# Nanobody substitutions against an ABM domain-containing protein from Erwiniaceae

Target, an ABM domain-containing protein: MLMVVVKMKVSSADYARFKPLLVDNAAASLMEEGCFCFDIGELQEASPGSHAFLLYEVYQDREAFERHLTSAHFLSFDRQTAAMLQHKAIAFYQQIGK

Starting nanobody binder, numbered sequentially rather than by an antibody scheme: QVQLQESGGGLVQPGGSLRLSCAASGDSSNWFIMGWYRQAPGHQRELVAVKASDFSATYTESVKGRFTISRDNARKMVYLQMNSLKPEDTAVYYCNAHRFTRNGDEYTMGHYWGQGTQVTVSS

Predicted complex (target, then binder):
Amino acid sequence: MLMVVVKMKVSSADYARFKPLLVDNAAASLMEEGCFCFDIGELQEASPGSHAFLLYEVYQDREAFERHLTSAHFLSFDRQTAAMLQHKAIAFYQQIGK
Amino acid sequence: QVQLQESGGGLVQPGGSLRLSCAASGDSSNWFIMGWYRQAPGHQRELVAVKASDFSATYTESVKGRFTISRDNARKMVYLQMNSLKPEDTAVYYCNAHRFTRNGDEYTMGHYWGQGTQVTVSS
């Protein structure tokens, strides 16, 4: 399985708008065939004025992840949040255990 | 450093066909998600079709069965074959690309838009 870790940061000014969008995208993503996990976390004890999020996603394979990236819910989320992001990074892991 | 150039728009009668093309210039080593959006006067820009690879394509419901997205990865081209065109397909069509750029062990994702090409479907 393919494991995807996403880190994102937004300002306090964008936080109230960003968080519901992230939650809605996570819920829709879990309905995708081949998406097995879409956990979202908010960093505890973050620096003042900044809010950091960790996304832990698990997909059947690369094709399933590409279907996620072409989904309406992801594209809508990505378009609406692009200007809010102070930071976004994506890392890919091969699952080697549970 | 990705630039997108659309072509193939124009005036066509209802029931006709057009083929839109979009060329991505710049570094050819990038992993792209490419697609088409459209915007009619008085409406928000909406997704038409998007393709990440030869296996993944998504279409808005109103164009399924009439439009086909395809890619030529060697040439960094994406195409939209539009058949059975209707007046409600009249819009400016925009090419969109997502570029993944490697930064150490991580990636960042950039968004790019073309300037748009007008499609007009009328008698």

All structures and binding effects here are model predictions, not experimental findings.

## Round 1

The binder substitution p.Tyr107Gln replaces a CDR3 tyrosine that packs against the target's Phe92 and shares a backbone hydrogen bond with its Ile90. The variant is predicted to reduce affinity. No reliable pose emerges, perhaps because polar glutamine is a poor substitute for a ring beside Phe92.

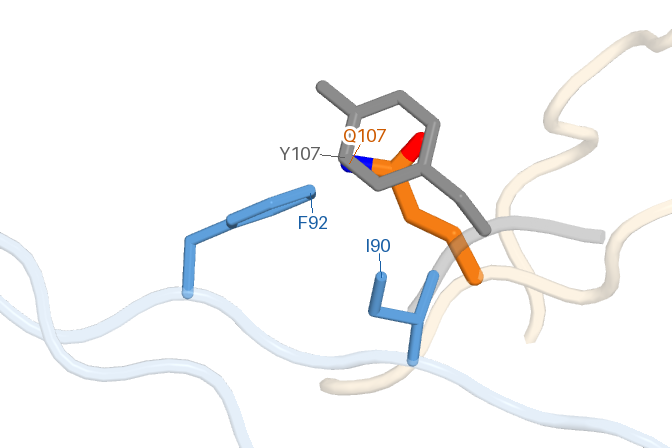
p.Tyr107Gln near Ile90 and Phe92, with the old side chain gray, the new one orange and target residues blue. Here and below, any dashes link polar atoms that lie close in one sampled model; the text counts only contacts that most of the models share.

## Round 2

In CDR1, p.Trp31Tyr shrinks a ring resting on the target's Arg62, Phe65, Glu66 and Leu69. The computed verdict is neutral for binding. Tyrosine makes no consistent target contact, so the tryptophan's packing appears dispensable.

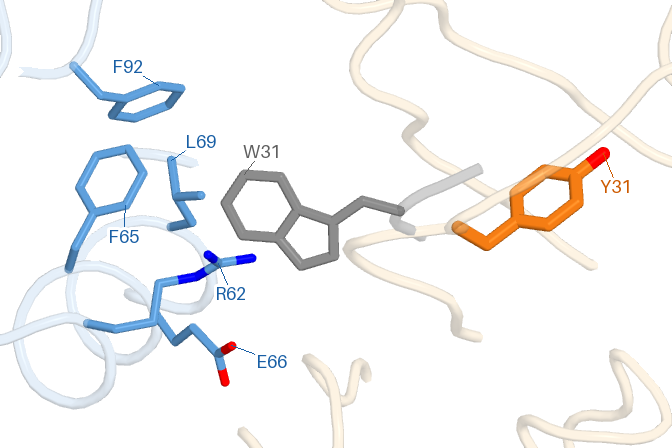
p.Trp31Tyr with target Arg62, Phe65, Glu66, Leu69 and Phe92.

## Round 3

This round combines p.Val50Lys + p.Phe100Ile + p.Tyr107Leu. On the target, CDR2's Val50 touches Thr70 and Leu75, CDR3's Phe100 touches Leu69 and Ile90, and Tyr107 meets Ile90 and Phe92. Predicted binding decreases sharply, and the complex cannot be placed with confidence. Burying a charge against Leu75 and removing two rings could each contribute.

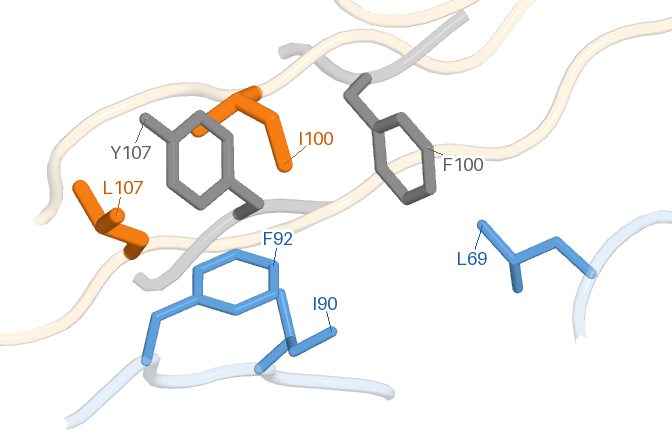
p.Tyr107Leu + p.Phe100Ile with target Leu69, Ile90 and Phe92.

## Round 4

In CDR3, p.Glu106Asp shortens an acid that forms a salt bridge with the target's Lys7 and lies against Ala89. The modelled complex is about as stable as before. Aspartate keeps Ala89 but loses the bridge, while binder Phe32 gains contact with target Arg62. The bridge seems either minor or compensated.

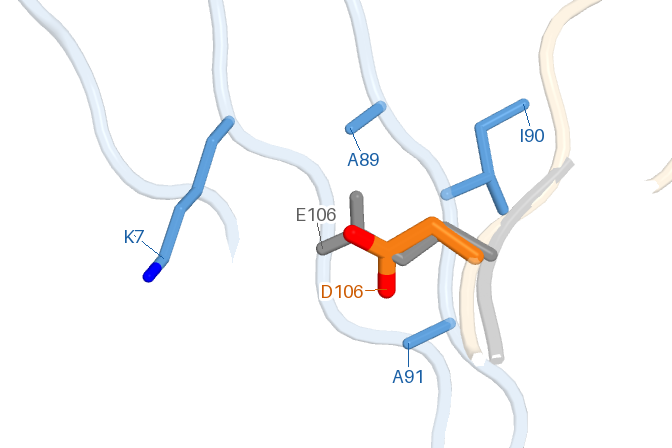
p.Glu106Asp with target Lys7, Ala89, Ile90 and Ala91.

## Round 5

Next, p.Asp105Gly removes the side chain of a CDR3 residue that only grazes the target's Ala91. My read of the prediction is a loss in affinity. Glycine grazes Ala91 too, so contacts do not explain it; aspartate may help shape the loop.

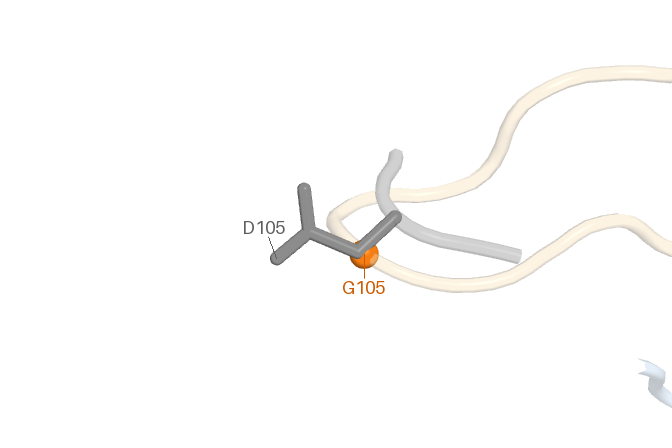
p.Asp105Gly, with no target residue close enough to draw.

## Round 6

With p.Tyr107Ala, the ring beside the target's Ile90 and Phe92 becomes a methyl group. This is predicted to disfavor binding. The pose is uncertain, which fits a need for the side chain, since alanine could in principle make the same backbone bond.

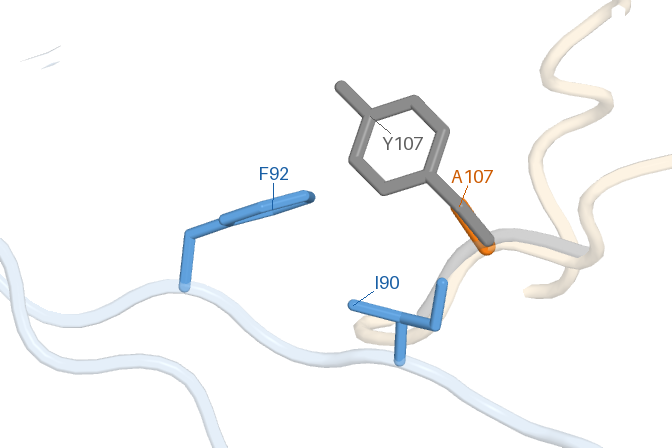
p.Tyr107Ala with target Ile90 and Phe92.

## Round 7

The combination is p.Ser56Ile + p.Tyr107Arg + p.Thr108Gly. CDR2's Ser56 lightly touches the target's Glu63, Glu66, Arg67 and Thr70, Tyr107 sits against Ile90 and Phe92, and CDR3's Thr108 brushes Lys88. The modelled affinity is greatly reduced, with no dependable pose. Losing the tyrosine is a plausible cause, but crowding at 56 or flexibility at 108 cannot be separated from it.

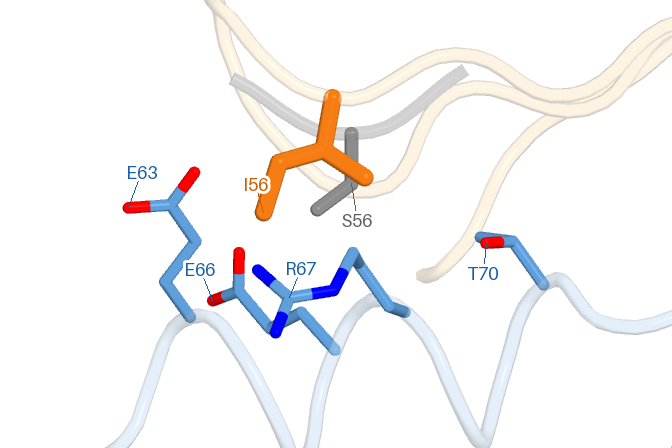
p.Ser56Ile laid onto the earlier design's pose, with target Glu63, Glu66, Arg67 and Thr70.

## Round 8

In CDR3, p.His98Ile replaces a histidine hydrogen-bonded to the target's Asp78. The predicted verdict is stabilizing, and this variant becomes the current lead. Isoleucine packs against target Leu69; binder Met109 also reaches Ile90, while binder Ser53 loses its hydrogen bond to Glu66. Nonpolar packing probably repays the lost polar bonds, which must compete with water.

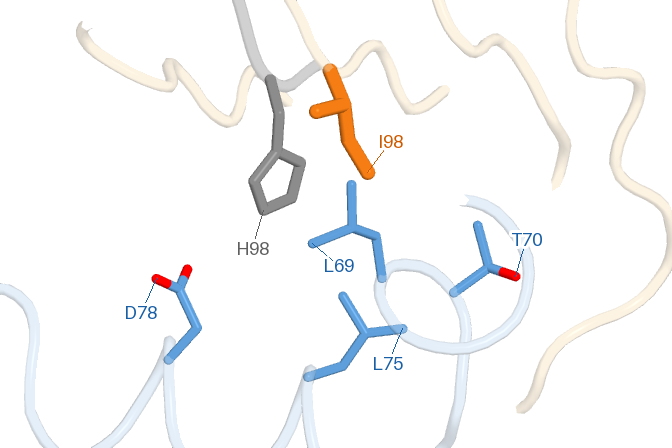
p.His98Ile with target Leu69, Thr70, Leu75 and Asp78.

## Round 9

The substitution p.Phe100Trp enlarges a ring that, in the current lead, contacts the target's Phe65, Leu69 and Phe92. Computed binding decreases. Tryptophan packs only against Ile90, and binder Met109 leaves target Phe74. The larger ring probably fits this hydrophobic patch poorly.

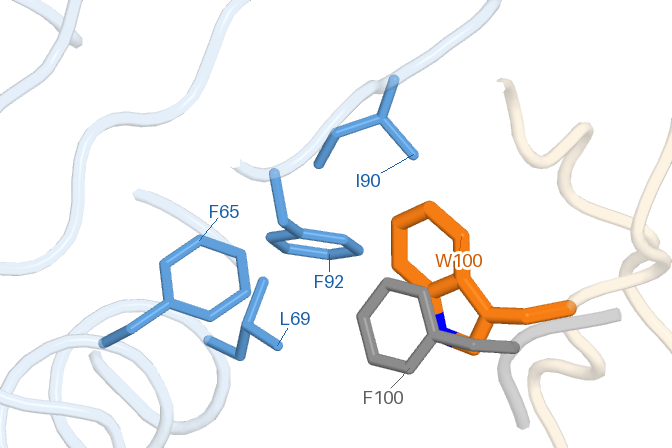
p.Phe100Trp with target Phe65, Leu69, Ile90 and Phe92.

## Round 10

Here p.Tyr107Leu, on its own, puts an aliphatic side chain where the ring meets the target's Ile90 and Phe92. It destabilizes the modelled complex. Leucine keeps the backbone bond and packs against both residues, so the contacts offer no clear explanation. A flat aromatic face may suit Phe92 better.

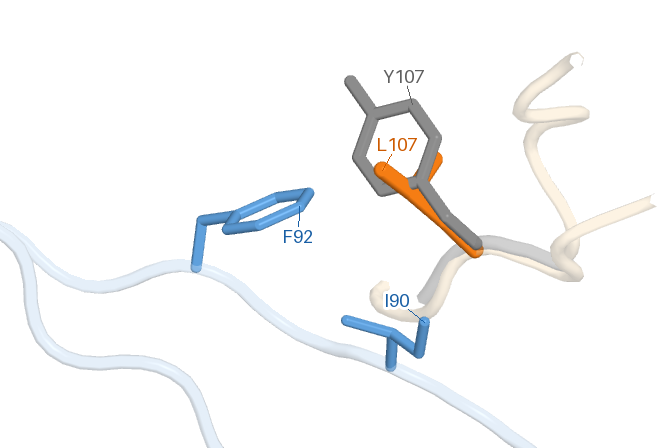
p.Tyr107Leu with target Ile90 and Phe92.

## Round 11

In CDR1, p.Ile33Tyr replaces a compact side chain lying against the target's Glu66 and Leu69. I read the prediction as a large loss in affinity. Tyrosine retains Glu66 but gives up Leu69, suggesting that a long, polar-tipped ring cannot settle where isoleucine does.

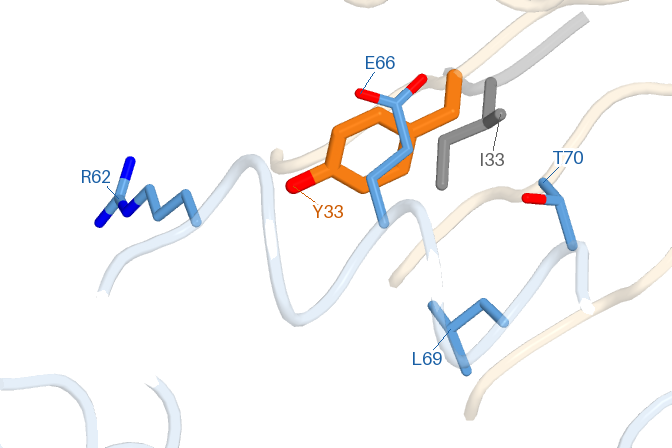
p.Ile33Tyr with target Arg62, Glu66, Leu69 and Thr70.

## Round 12

In CDR2, p.Ser53Ala removes a hydroxyl from a residue that now only skims the target's Glu66. The change is predicted to favor binding and joins p.His98Ile in the current lead.

Alanine itself just brushes Arg62 and Glu66. Its binder neighbor Asp54, however, gains a salt bridge with Arg62 and a backbone hydrogen bond to Glu66, despite approaching that residue's like charge. Binder Met109 loses target Phe74. The benefit is probably indirect, through a better-seated CDR2.

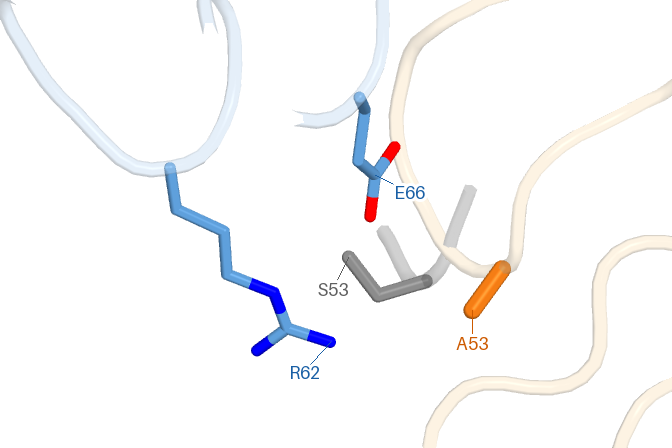
p.Ser53Ala with target Arg62 and Glu66.

## Round 13

This round joins p.Phe55Pro + p.Tyr107Leu + p.Thr108Ile. CDR2's Phe55 lies on the target's Glu63 and Glu66, with a backbone hydrogen bond to the latter. Tyr107 meets Ile90 and Phe92, and Thr108 grazes Lys88. The variant is predicted to have much lower affinity.

Leu107 keeps the tyrosine's contacts and Ile108 reaches Ala89, but Pro55 makes no steady contact. Binder Asp54 loses its Arg62 bridge, and Ser56 loses Glu66. Proline lacks a backbone NH and may disrupt CDR2, although it is not tested alone.

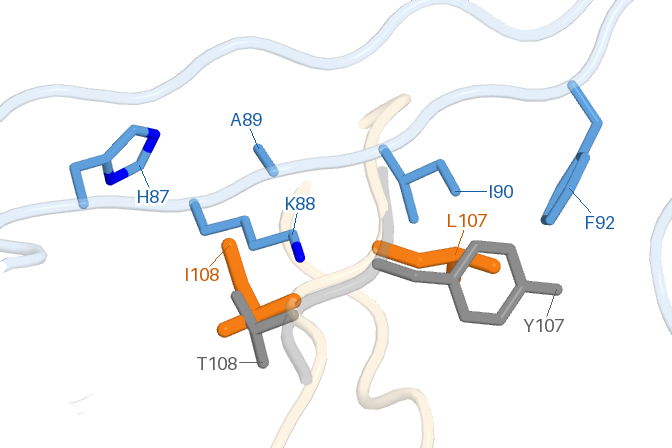
p.Tyr107Leu + p.Thr108Ile with target His87, Lys88, Ala89, Ile90 and Phe92.

## Round 14

With p.Tyr107Ile, a β-branched side chain replaces the ring at the target's Ile90 and Phe92. The computed verdict is strongly destabilizing. Both local contacts persist and binder Met109 regains Phe74, but framework Tyr37 loses target Arg79, and Ser56 loses hydrogen bonds to Glu66 and Thr70. The tyrosine at 107 may help orient the whole binder.

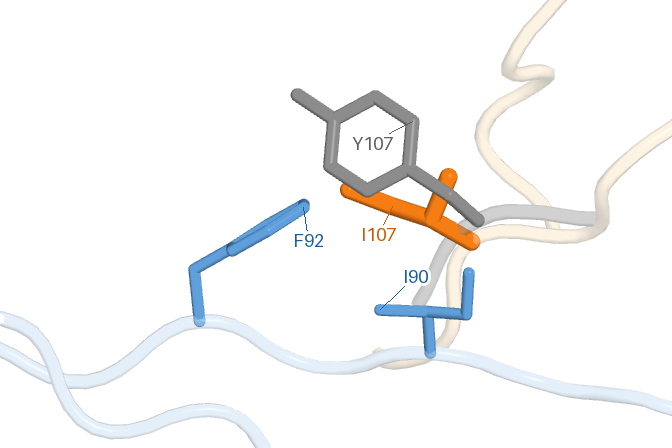
p.Tyr107Ile with target Ile90 and Phe92.

## Round 15

Tested alone, p.Thr108Ile swaps a hydroxyl-bearing residue barely touching the target's Lys88 for a nonpolar one. Predicted binding decreases. Isoleucine packs against Ala89, binder Met109 gains a backbone bond with Lys88, and Ser56 bonds to the Arg67 backbone. However, binder Ser56 and Thr58 each lose a hydrogen bond to Thr70, and Tyr37 leaves Arg79. Those losses may outweigh the gains.

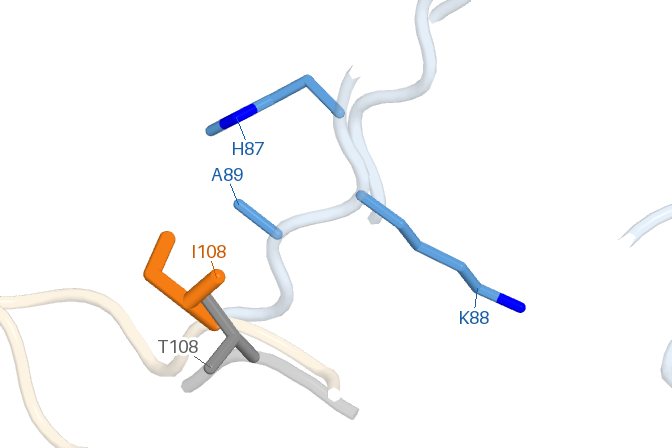
p.Thr108Ile with target His87, Lys88 and Ala89.

## Round 16

The substitution p.Tyr107Leu returns, now on the lead carrying Ala53, where the tyrosine still engages the target's Ile90 and Phe92. It greatly destabilizes the modelled complex. Leucine preserves both contacts, and only binder Tyr37's packing on Arg79 disappears. That hardly explains so large a drop, but a preference for the ring fits every replacement tried here.

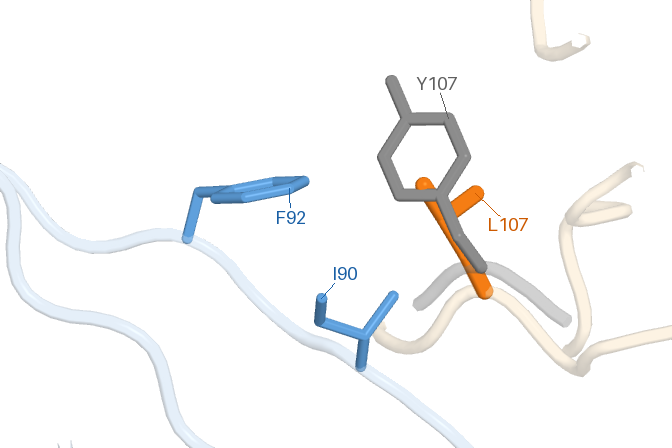
p.Tyr107Leu with target Ile90 and Phe92.

## Round 17

With p.Asp105Val, a branched hydrophobic residue replaces the acid that skims the target's Ala91. My read of the model is a loss in affinity. The faint contact is unchanged. Since glycine and valine both fare worse, aspartate may matter through its charge or the loop's conformation.

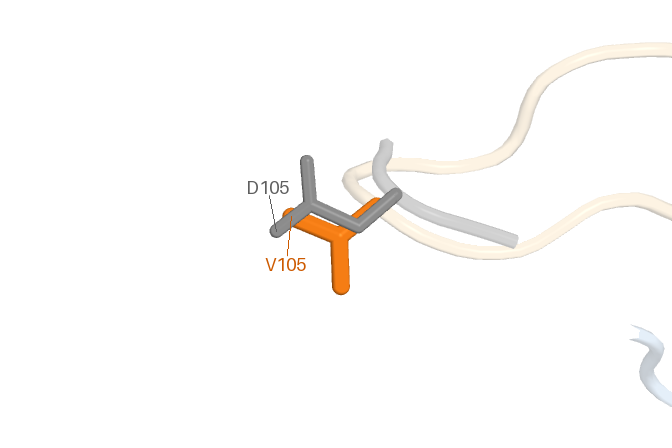
p.Asp105Val, with no target residue near enough to show.

## Round 18

The combination is p.Ala57Lys + p.Phe100Leu + p.Thr108Ile. CDR2's Ala57 has no consistent target contact, Phe100 rests on the target's Leu69, Ile90 and Phe92, and Thr108 brushes Lys88. Together they are predicted to favor binding, and all three enter the current lead.

Lys57 grazes Thr70, Leu100 keeps Ile90 and Phe92, and Ile108 packs against Ala89. Binder Phe32 gains Phe92, Met109 makes a backbone bond with Lys88, and Ser56 bonds to the Arg67 backbone. Ser56 and Thr58 lose their hydrogen bonds to Thr70.

The smaller leucine may make room for Phe32, but no single substitution can take the credit. Because p.Thr108Ile alone lowered predicted binding, it is either rescued by its partners or carried along by them.

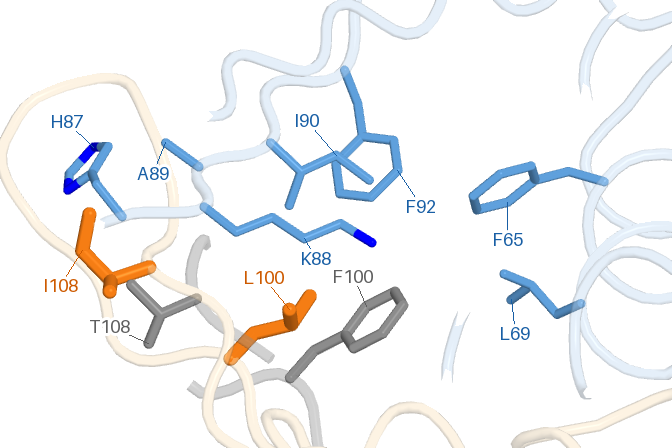
p.Phe100Leu + p.Thr108Ile with target Phe65, Leu69, His87, Lys88, Ala89, Ile90 and Phe92.

## Round 19

The substitution p.Phe55Tyr adds a hydroxyl to a ring contacting the target's Arg62, Glu63 and Glu66. Predicted affinity is essentially unchanged, so Phe55 stays. Tyrosine loses Arg62 but keeps Glu63 and Glu66, including the backbone bond. The hydroxyl apparently adds nothing useful.

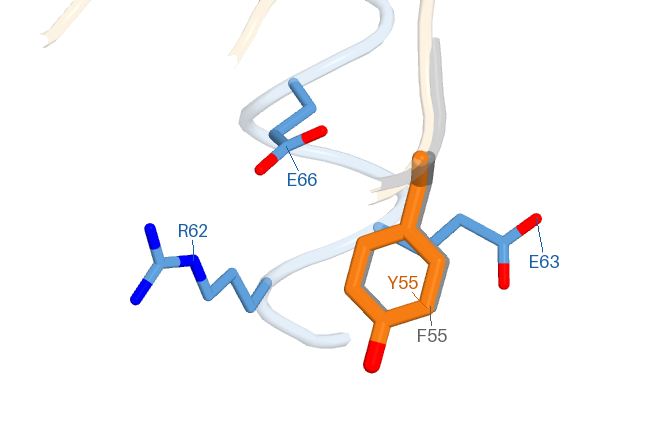
p.Phe55Tyr with target Arg62, Glu63 and Glu66.

## The final design

The best design is the round 18 lead, p.Ser53Ala + p.Ala57Lys + p.His98Ile + p.Phe100Leu + p.Thr108Ile. It is predicted to bind far better than the starting nanobody, with a confidently modelled interface.

Final sequence: QVQLQESGGGLVQPGGSLRLSCAASGDSSNWFIMGWYRQAPGHQRELVAVKAADFSKTYTESVKGRFTISRDNARKMVYLQMNSLKPEDTAVYYCNAIRLTRNGDEYIMGHYWGQGTQVTVSS

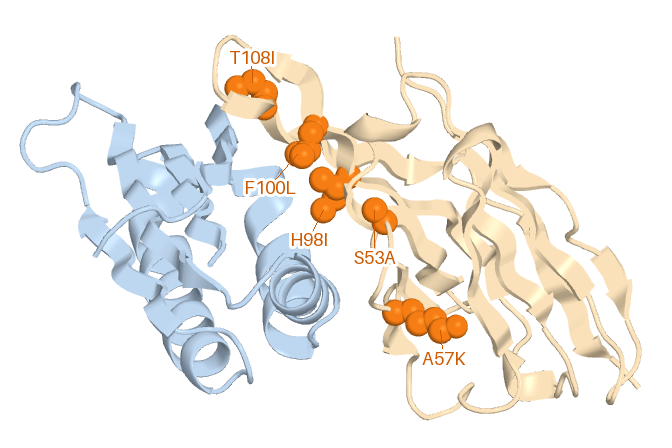
The final complex, with the target pale blue, the binder pale orange and side chains differing from the start as orange spheres.

## What this target wants from a binder

Along the target's strand from Lys88 to Phe92, the predictions favor backbone pairing backed by hydrophobic side chains. Binder Tyr107 and Met109 supply the backbone bonds, while Phe32, Leu100 and Tyr107 cover Phe92. Keep tyrosine at 107, where every replacement tried, all nonaromatic, fares worse. Keep Asp105 too, despite its minimal contact.

Around the target's helical Leu69 and Leu75, the predictions favor compact nonpolar residues: binder Ile33, Leu47 and Val50, with isoleucine preferred over histidine at 98. Avoid the extra bulk of tyrosine at 33 or tryptophan at 100.

At the target's charged Arg62 and Glu66, the favored CDR2 has a small Ala53, an acidic Asp54, an aromatic residue at 55 and backbone hydrogen bonds from positions 54 to 56. Proline at 55 is suspect, though seen only in combination.

Binder His111 keeps a hydrogen bond to target Asp78 but is untested, while positions 31 and 106 tolerate conservative changes. Lys57, Leu100 and Ile108 are favored only as a set.